# Designing a minibinder against an XRE family regulator

A loop phenylalanine, lying just ahead of a helix, was the landmark of this site on an XRE family transcriptional regulator from Desulfobacterales. Every structure and ranking here was predicted by computer, not measured.

Target sequence: MARAPENFAETVKEVRQQLGLSQEELAHELGVSFSTINRWENRKTVPFKLARRQFEAFCERMKEQGKLA

Starting binder, 92 residues: SKEEIIELLEKFLEQLAKGNPAAIIEAMDELQEFLEQPPFQEAVVKFFKKQISKIKNKDLGIEVIEELIEHFKDEKSKKEFKEVLEALKAMQ

Modelled complex:
């Protein structure tokens, strides 16, 4: 299995909860399916570098908007 | 099924040309379960080999193929995919 950041699933969940979003709402924000967010949070798939970068970019935008610490 | 993986790969090429990273992320995440089986690994390699000239966003395409190769367990298919990757890099 390709190496993944050990805390990505936990980080996705923590960020989603800080923003007050359901998994479906986060999926909408990222342009992916609910199933993809659910697989990430439950460690069912290994997120690719592209996915990690897109999620990190989303987090940065939320910090700039004051919605995320 | 092989029909499902081909449809995913065709969507991938279209979204790569459009520069839609979210759709690419979705397709790659869905592909992981198919890649557990060598016949699907072979199908992925054959698809990209045949469609290499249609890869419009070459930098992103190279990154995606590099990561897909890491999920390959069949040594023959993995070697063939690395050859496709090198050909794509040479087209830059």

That phenylalanine, target F48, lay against M28 and Q32 of binder helix 2 and E67, L68 and H71 of binder helix 4. Helix 2 also ran past target S33, T36, R39 and W40. A script chose the substitutions, and each trial was compared with the working design, the best one up to that point.

## Trial 1: position 60

Substituting L to P at position 60, in helix 4, ranked lower than the starting design. Binder L60 had grazed target L50, whereas proline made no lasting contact, and binder D29 stopped packing against target T45. Proline lacks a backbone NH and may have disturbed the helix.

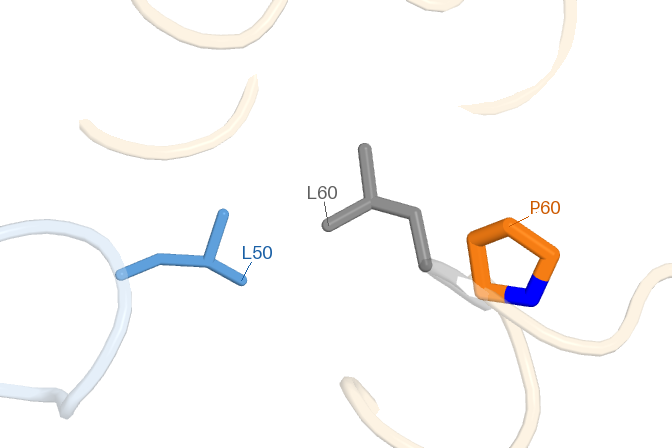
L to P at position 60 beside target L50, with the old side chain gray, the new one orange and the target blue. Here and below, any dashes link polar atoms that lie close in one sampled model; only those that persist from model to model count as bonds in the text.

## Trial 2: positions 63 and 67

E to M at position 63 with E to Q at position 67, both in helix 4, ranked lower. Binder M63 rested against target L50, giving up the salt bridge to R53. Binder Q67 hydrogen-bonded to the backbone of target K49 and L50 but left F48, while binder D29 and Q32 traded target T45 for R43. Losing either negative charge could have been responsible.

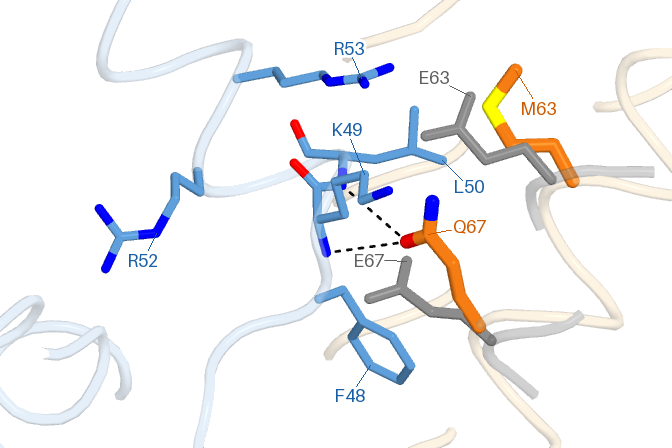
E to M at position 63 and E to Q at position 67, with target F48, K49, L50 and R53.

## Trial 3: position 67

On its own, E to M at position 67 ranked far lower. Binder E67 had lain against target F48 and K49 and hydrogen-bonded to the K49 backbone. With methionine, the binder could not be placed reliably. Backbone NH groups at the start of a helix often need an acceptor, a role methionine probably could not fill.

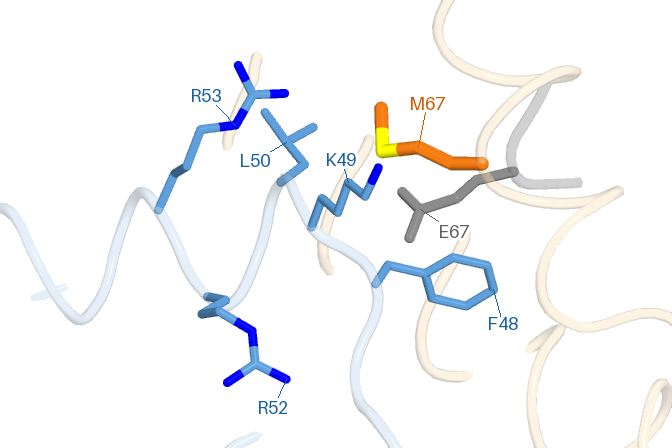
E to M at position 67, with target F48, K49 and L50.

## Trial 4: positions 21 and 26

P to V at position 21 and E to S at position 26, both in helix 2, ranked higher and entered the working design. Binder P21 had touched target Q54, while V21 met the hydrophobic L50. Binder S26 kept the bond to the target S33 backbone but lost glutamate's bonds to the S33 and T36 side chains. Binder I25 and Q32 gained packing with target V32 and V46, respectively, and binder I24 eased away from L50. Better nonpolar packing may explain the gain, though neither substitution was tested alone.

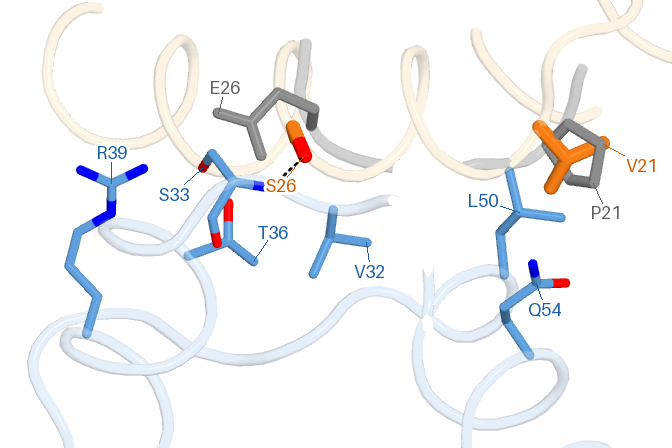
P to V at position 21 and E to S at position 26, with target S33, T36, L50 and Q54.

## Trial 5: position 67

The design with E to R at position 67 ranked far lower. Glutamate had been bonding to the backbone of target K49 and L50, and arginine left no trustworthy model of the complex. A long, positive hydrogen-bond donor presumably clashed with that backbone's need for an acceptor.

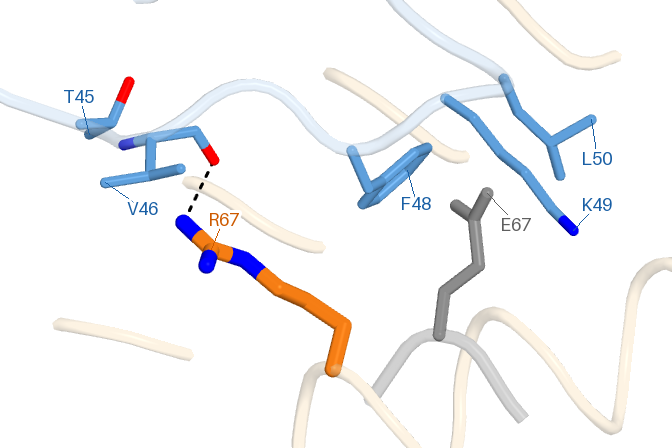
E to R at position 67, with target F48, K49 and L50.

## Trial 6: positions 22 and 30

A to F at position 22 plus E to K at position 30, in helix 2, ranked far lower. Binder A22 had sat against target G31, whereas F22 spread over target L30, V32 and Q54, and binder I25 lost V32. Binder position 30 only brushed target R39 before and after. Crowding by the ring or repulsion between lysine and arginine were both plausible causes.

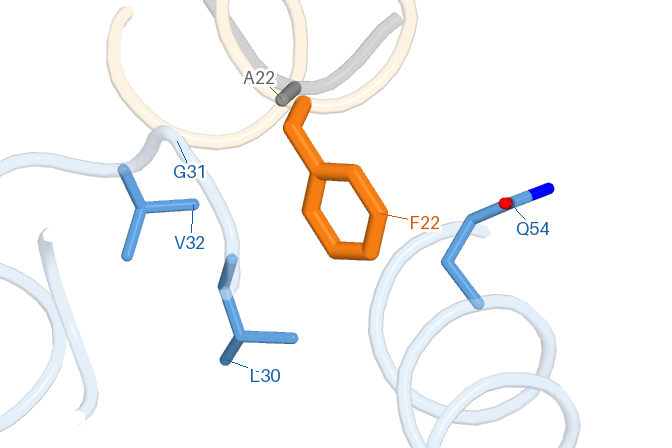
A to F at position 22, with target L30, G31, V32 and Q54.

## Trial 7: positions 21 and 64

Combining V to R at position 21 with V to Y at position 64 ranked far lower. Binder R21 gave up target L50 and scarcely reached Q54, while Y64, in helix 4, pressed against L50, which valine had only grazed. Binder I25 lost target V32 and L50, and binder D29 lost its bond to target W40. The larger side chains may have unseated helix 2.

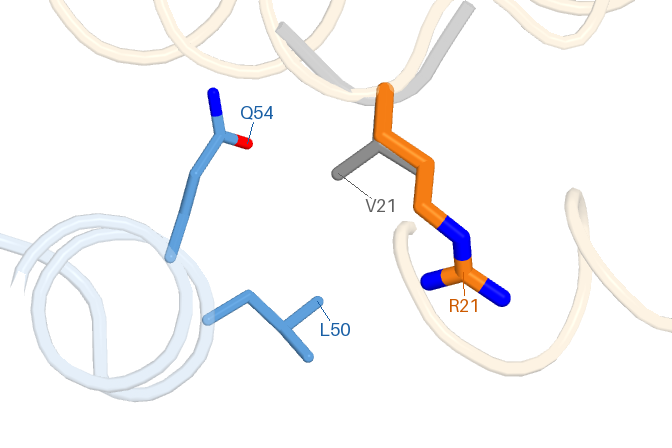
V to R at position 21, with target L50 and Q54.

## Trial 8: positions 26 and 67

S to D at position 26 with E to S at position 67 ranked about level and was not kept. Binder D26 added packing and bonds to the side chains of target S33 and T36. Binder S67 lost target K49 but still touched F48 and bonded to the L50 backbone. A small acceptor may have sufficed there, or a gain and a loss may have cancelled.

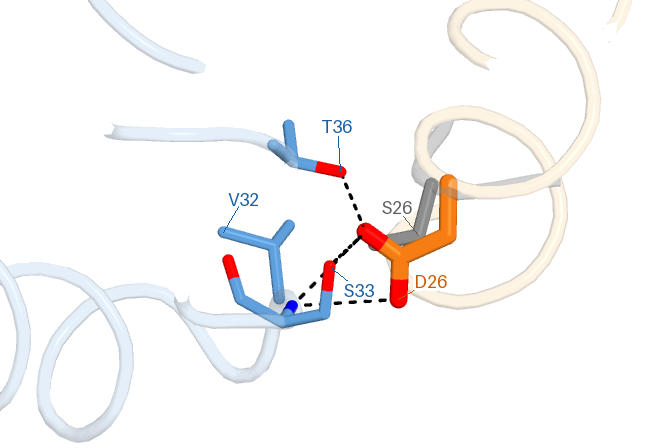
S to D at position 26, with target V32, S33 and T36.

## Trial 9: positions 24 and 64

With I to F at position 24 and V to F at position 64, the design ranked far lower. Both original residues had lightly touched target L50. Binder F24, in helix 2, now packed against it, but F64 had no stable contact and binder V21 lost L50. Aromatic rings were perhaps too bulky around this leucine.

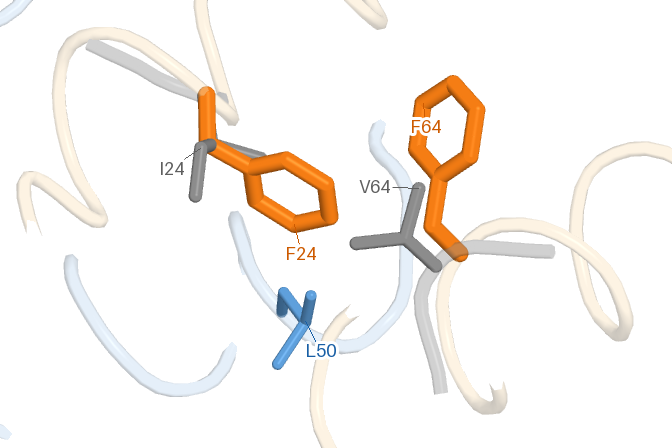
I to F at position 24 and V to F at position 64, with target L50.

## Trial 10: positions 30 and 32

E to Q at position 30 and Q to N at position 32 together ranked far lower. Binder Q30 lost a faint contact with target R39. Binder N32 kept target F48 but lost T45 and V46, including the bond to the V46 backbone, and binder D29 lost its bond to target W40. Asparagine, one methylene shorter, probably could not reach, although its effect was not isolated.

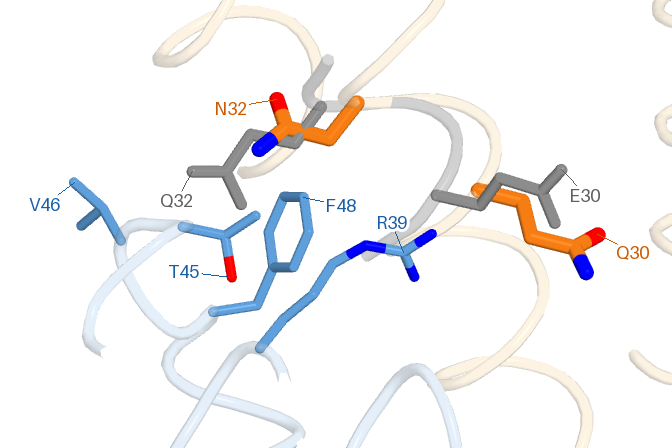
E to Q at position 30 and Q to N at position 32, with target R39, T45, V46 and F48.

## Trial 11: position 22

A to G at position 22 ranked higher and was carried forward. Alanine had packed against target G31, whereas glycine only skimmed L30, G31, V32 and Q54. Glycine usually costs helix stability, so the gain suggested that even a methyl group was a tight fit here.

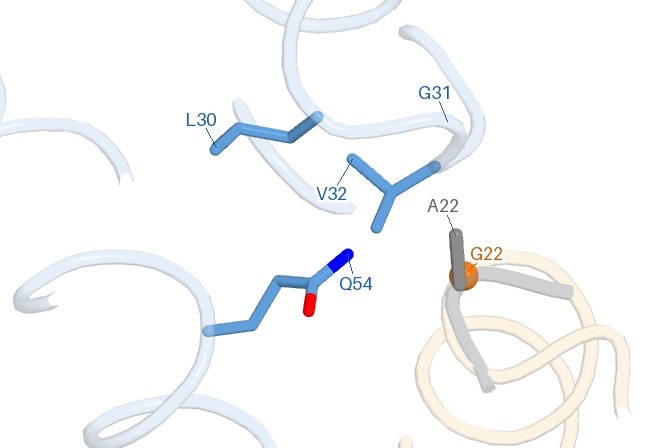
A to G at position 22, with target L30, G31, V32 and Q54.

## Trial 12: positions 22 and 28

Pairing G to L at position 22 with M to Y at position 28 ranked far lower. Binder G22 had lain near target G31, and binder M28 against target F48. No dependable arrangement emerged, so new contacts could not be read, but either larger residue might have overfilled its space.

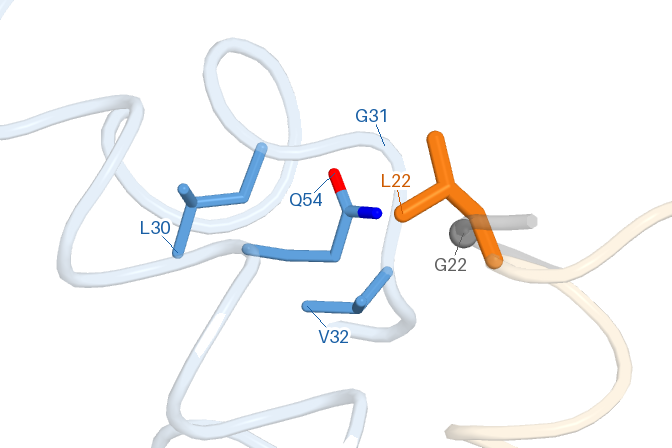
G to L at position 22, with target L30, G31, V32 and Q54.

## Trial 13: positions 33 and 67

E to L at position 33 with E to D at position 67 ranked higher, and both joined the working design. In helix 2, binder E33 had hardly met target R39, while L33 packed against R39 and T45, plausibly using their nonpolar portions. Binder D67 preserved glutamate's packing and backbone bonds. Binder S26 lost a bond to target T36 seen in the preceding working design.

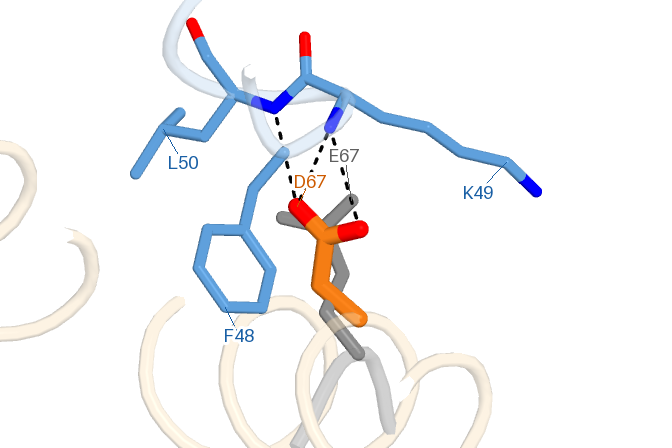
E to D at position 67, with target F48, K49 and L50.

## Trial 14: positions 12 and 58

The substitutions F to I at position 12, in helix 1, and K to I at position 58, in helix 4, ranked higher and were retained. Neither position made a persistent target contact before or after, so the contacts did not explain the gain.

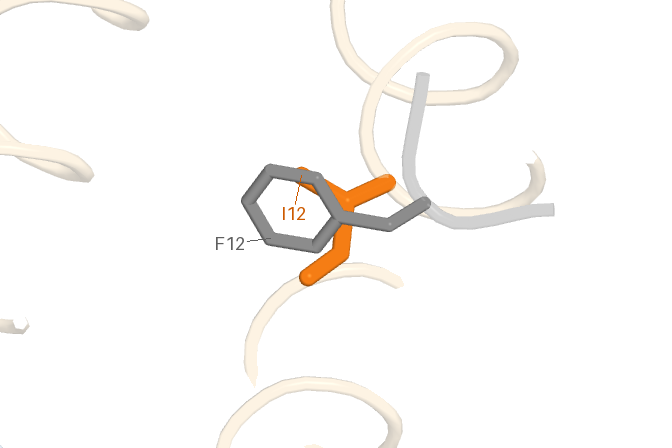
F to I at position 12, with no target residue near enough to draw.

## Trial 15: positions 32 and 68

Q to W at position 32 alongside L to K at position 68 ranked far lower. Binder W32 still covered target T45, V46 and F48 but lacked glutamine's bond to the V46 backbone. Binder K68 largely withdrew from F48, where leucine had packed. The missing bond, the poorer hydrophobic cover or both could have mattered.

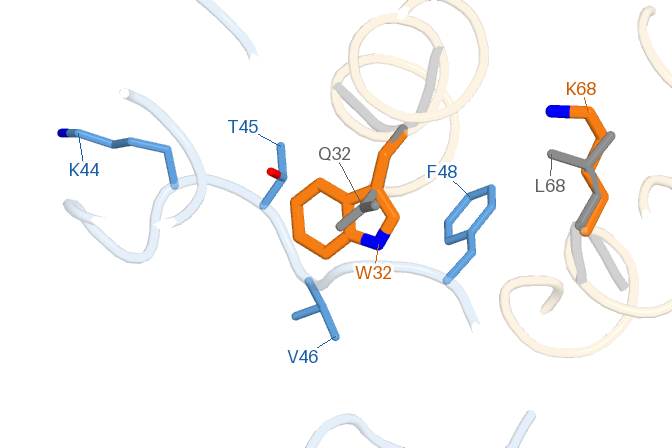
Q to W at position 32 and L to K at position 68, with target T45, V46 and F48.

## Trial 16: position 23

A to I at position 23, in helix 2, left the ranking about unchanged, and alanine stayed. Both residues made only glancing contact with target G31, suggesting that the extra bulk pointed away from the interface.

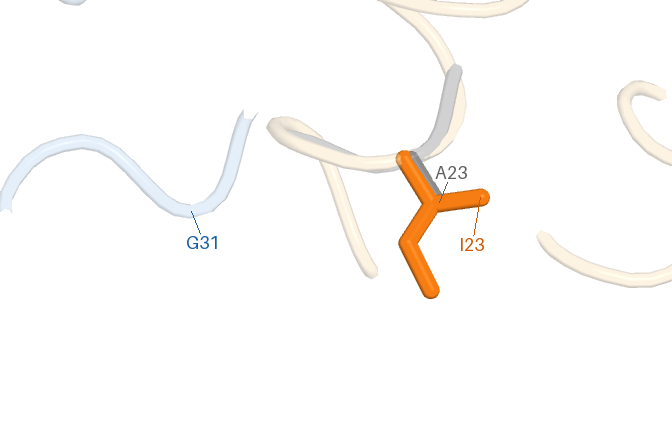
A to I at position 23, with target G31.

## Trial 17: position 67

The reversal D to E at position 67 ranked about the same, so aspartate remained. Both acids bonded to the backbone of target K49 and L50, and glutamate added packing with L50. Their near equivalence pointed to binder L33 as the likely source of the gain in trial 13.

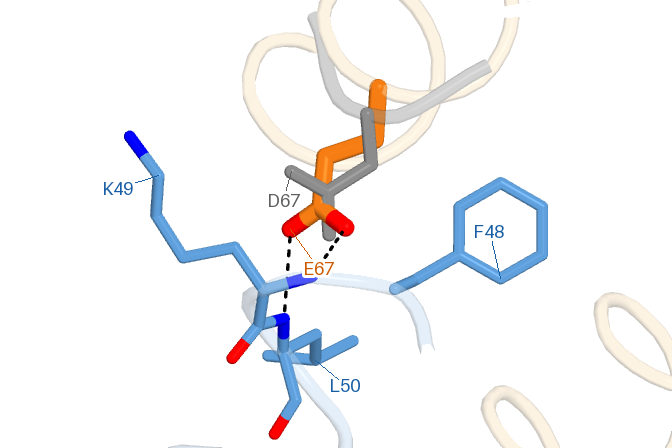
D to E at position 67, with target F48, K49 and L50.

## Trial 18: positions 26 and 43

S to D at position 26 with A to V at position 43 ranked roughly even and was not adopted. Binder D26 again added bonds to target S33 and T36, but binder L33 lost target R39. Position 43, in binder helix 3, stayed off the interface. As in trial 8, extra hydrogen bonds brought no net advantage.

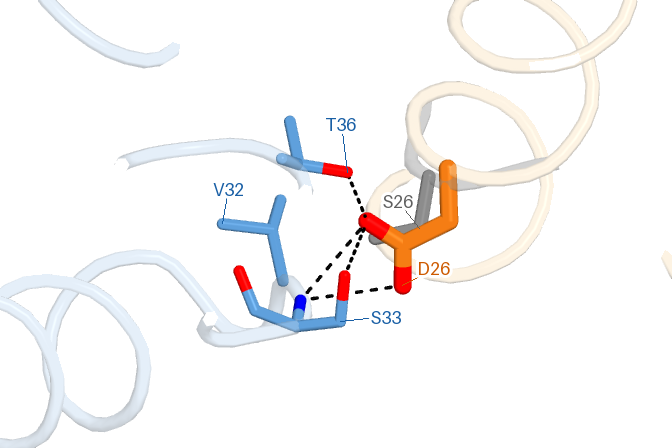
S to D at position 26, with target V32, S33 and T36.

## Trial 19: positions 28 and 29

M to I at position 28 with D to M at position 29 ranked far lower. Binder I28 still met target F48. Binder M29 lay against target S35, T36 and R39 but lost aspartate's salt bridge to R39 and bonds to W40 and T45, and binder L33 lost its packing too. Breaking that polar network was the likelier cause, though the substitutions were not separated.

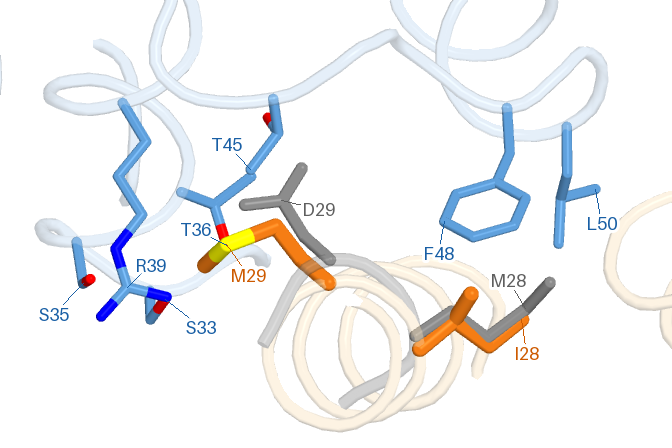
M to I at position 28 and D to M at position 29, with target S35, T36, R39, T45 and F48.

## The resulting design

The best design was that of trial 14, which ranked far higher than the start and had a confidently predicted interface. It differed from the start by carrying I12, V21, G22, S26, L33, I58 and D67.

Final sequence: SKEEIIELLEKILEQLAKGNVGAIISAMDELQLFLEQPPFQEAVVKFFKKQISKIKNIDLGIEVIEDLIEHFKDEKSKKEFKEVLEALKAMQ

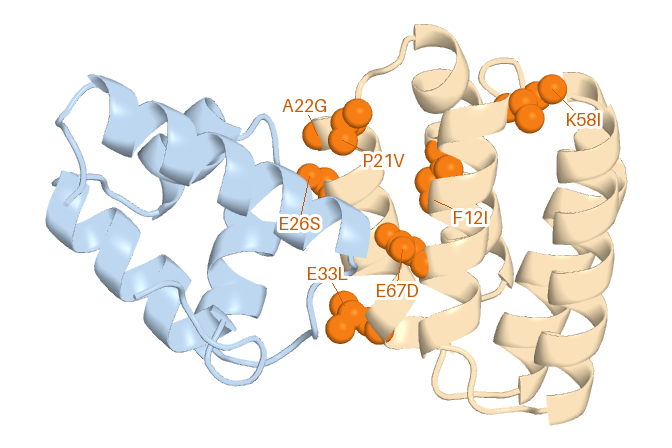
The whole final complex, with the target pale blue, the binder pale orange and side chains that differ from the start as orange spheres.

## What this target wants from a binder

The predictions favored hydrophobic cover around target F48 and L50. Binder M28, L68 and H71 surrounded F48, binder V21 and L60 met L50, and binder I25 nestled among target V32, W40, L50, A51 and Q54. Leucine at binder position 33 extended the packing to target R39 and T45, and glycine was preferred at position 22.

They also favored well-placed polar groups: aspartate at binder position 29 for target R39, W40 and T45, glutamine at 32 for the V46 backbone, and glutamate at 63 for R53. Position 67 suited an acceptor for the target K49 and L50 backbone, with either acid serving, while position 26 took serine or aspartate beside target S33.

The predictions disfavored proline at binder position 60 and, strongly, methionine or arginine at 67. Paired substitutions, where blame was less certain, argued against bulk at 22, aromatic rings at 24, 28 or 64, positive charges at 21 or 68, and replacing D29 or Q32.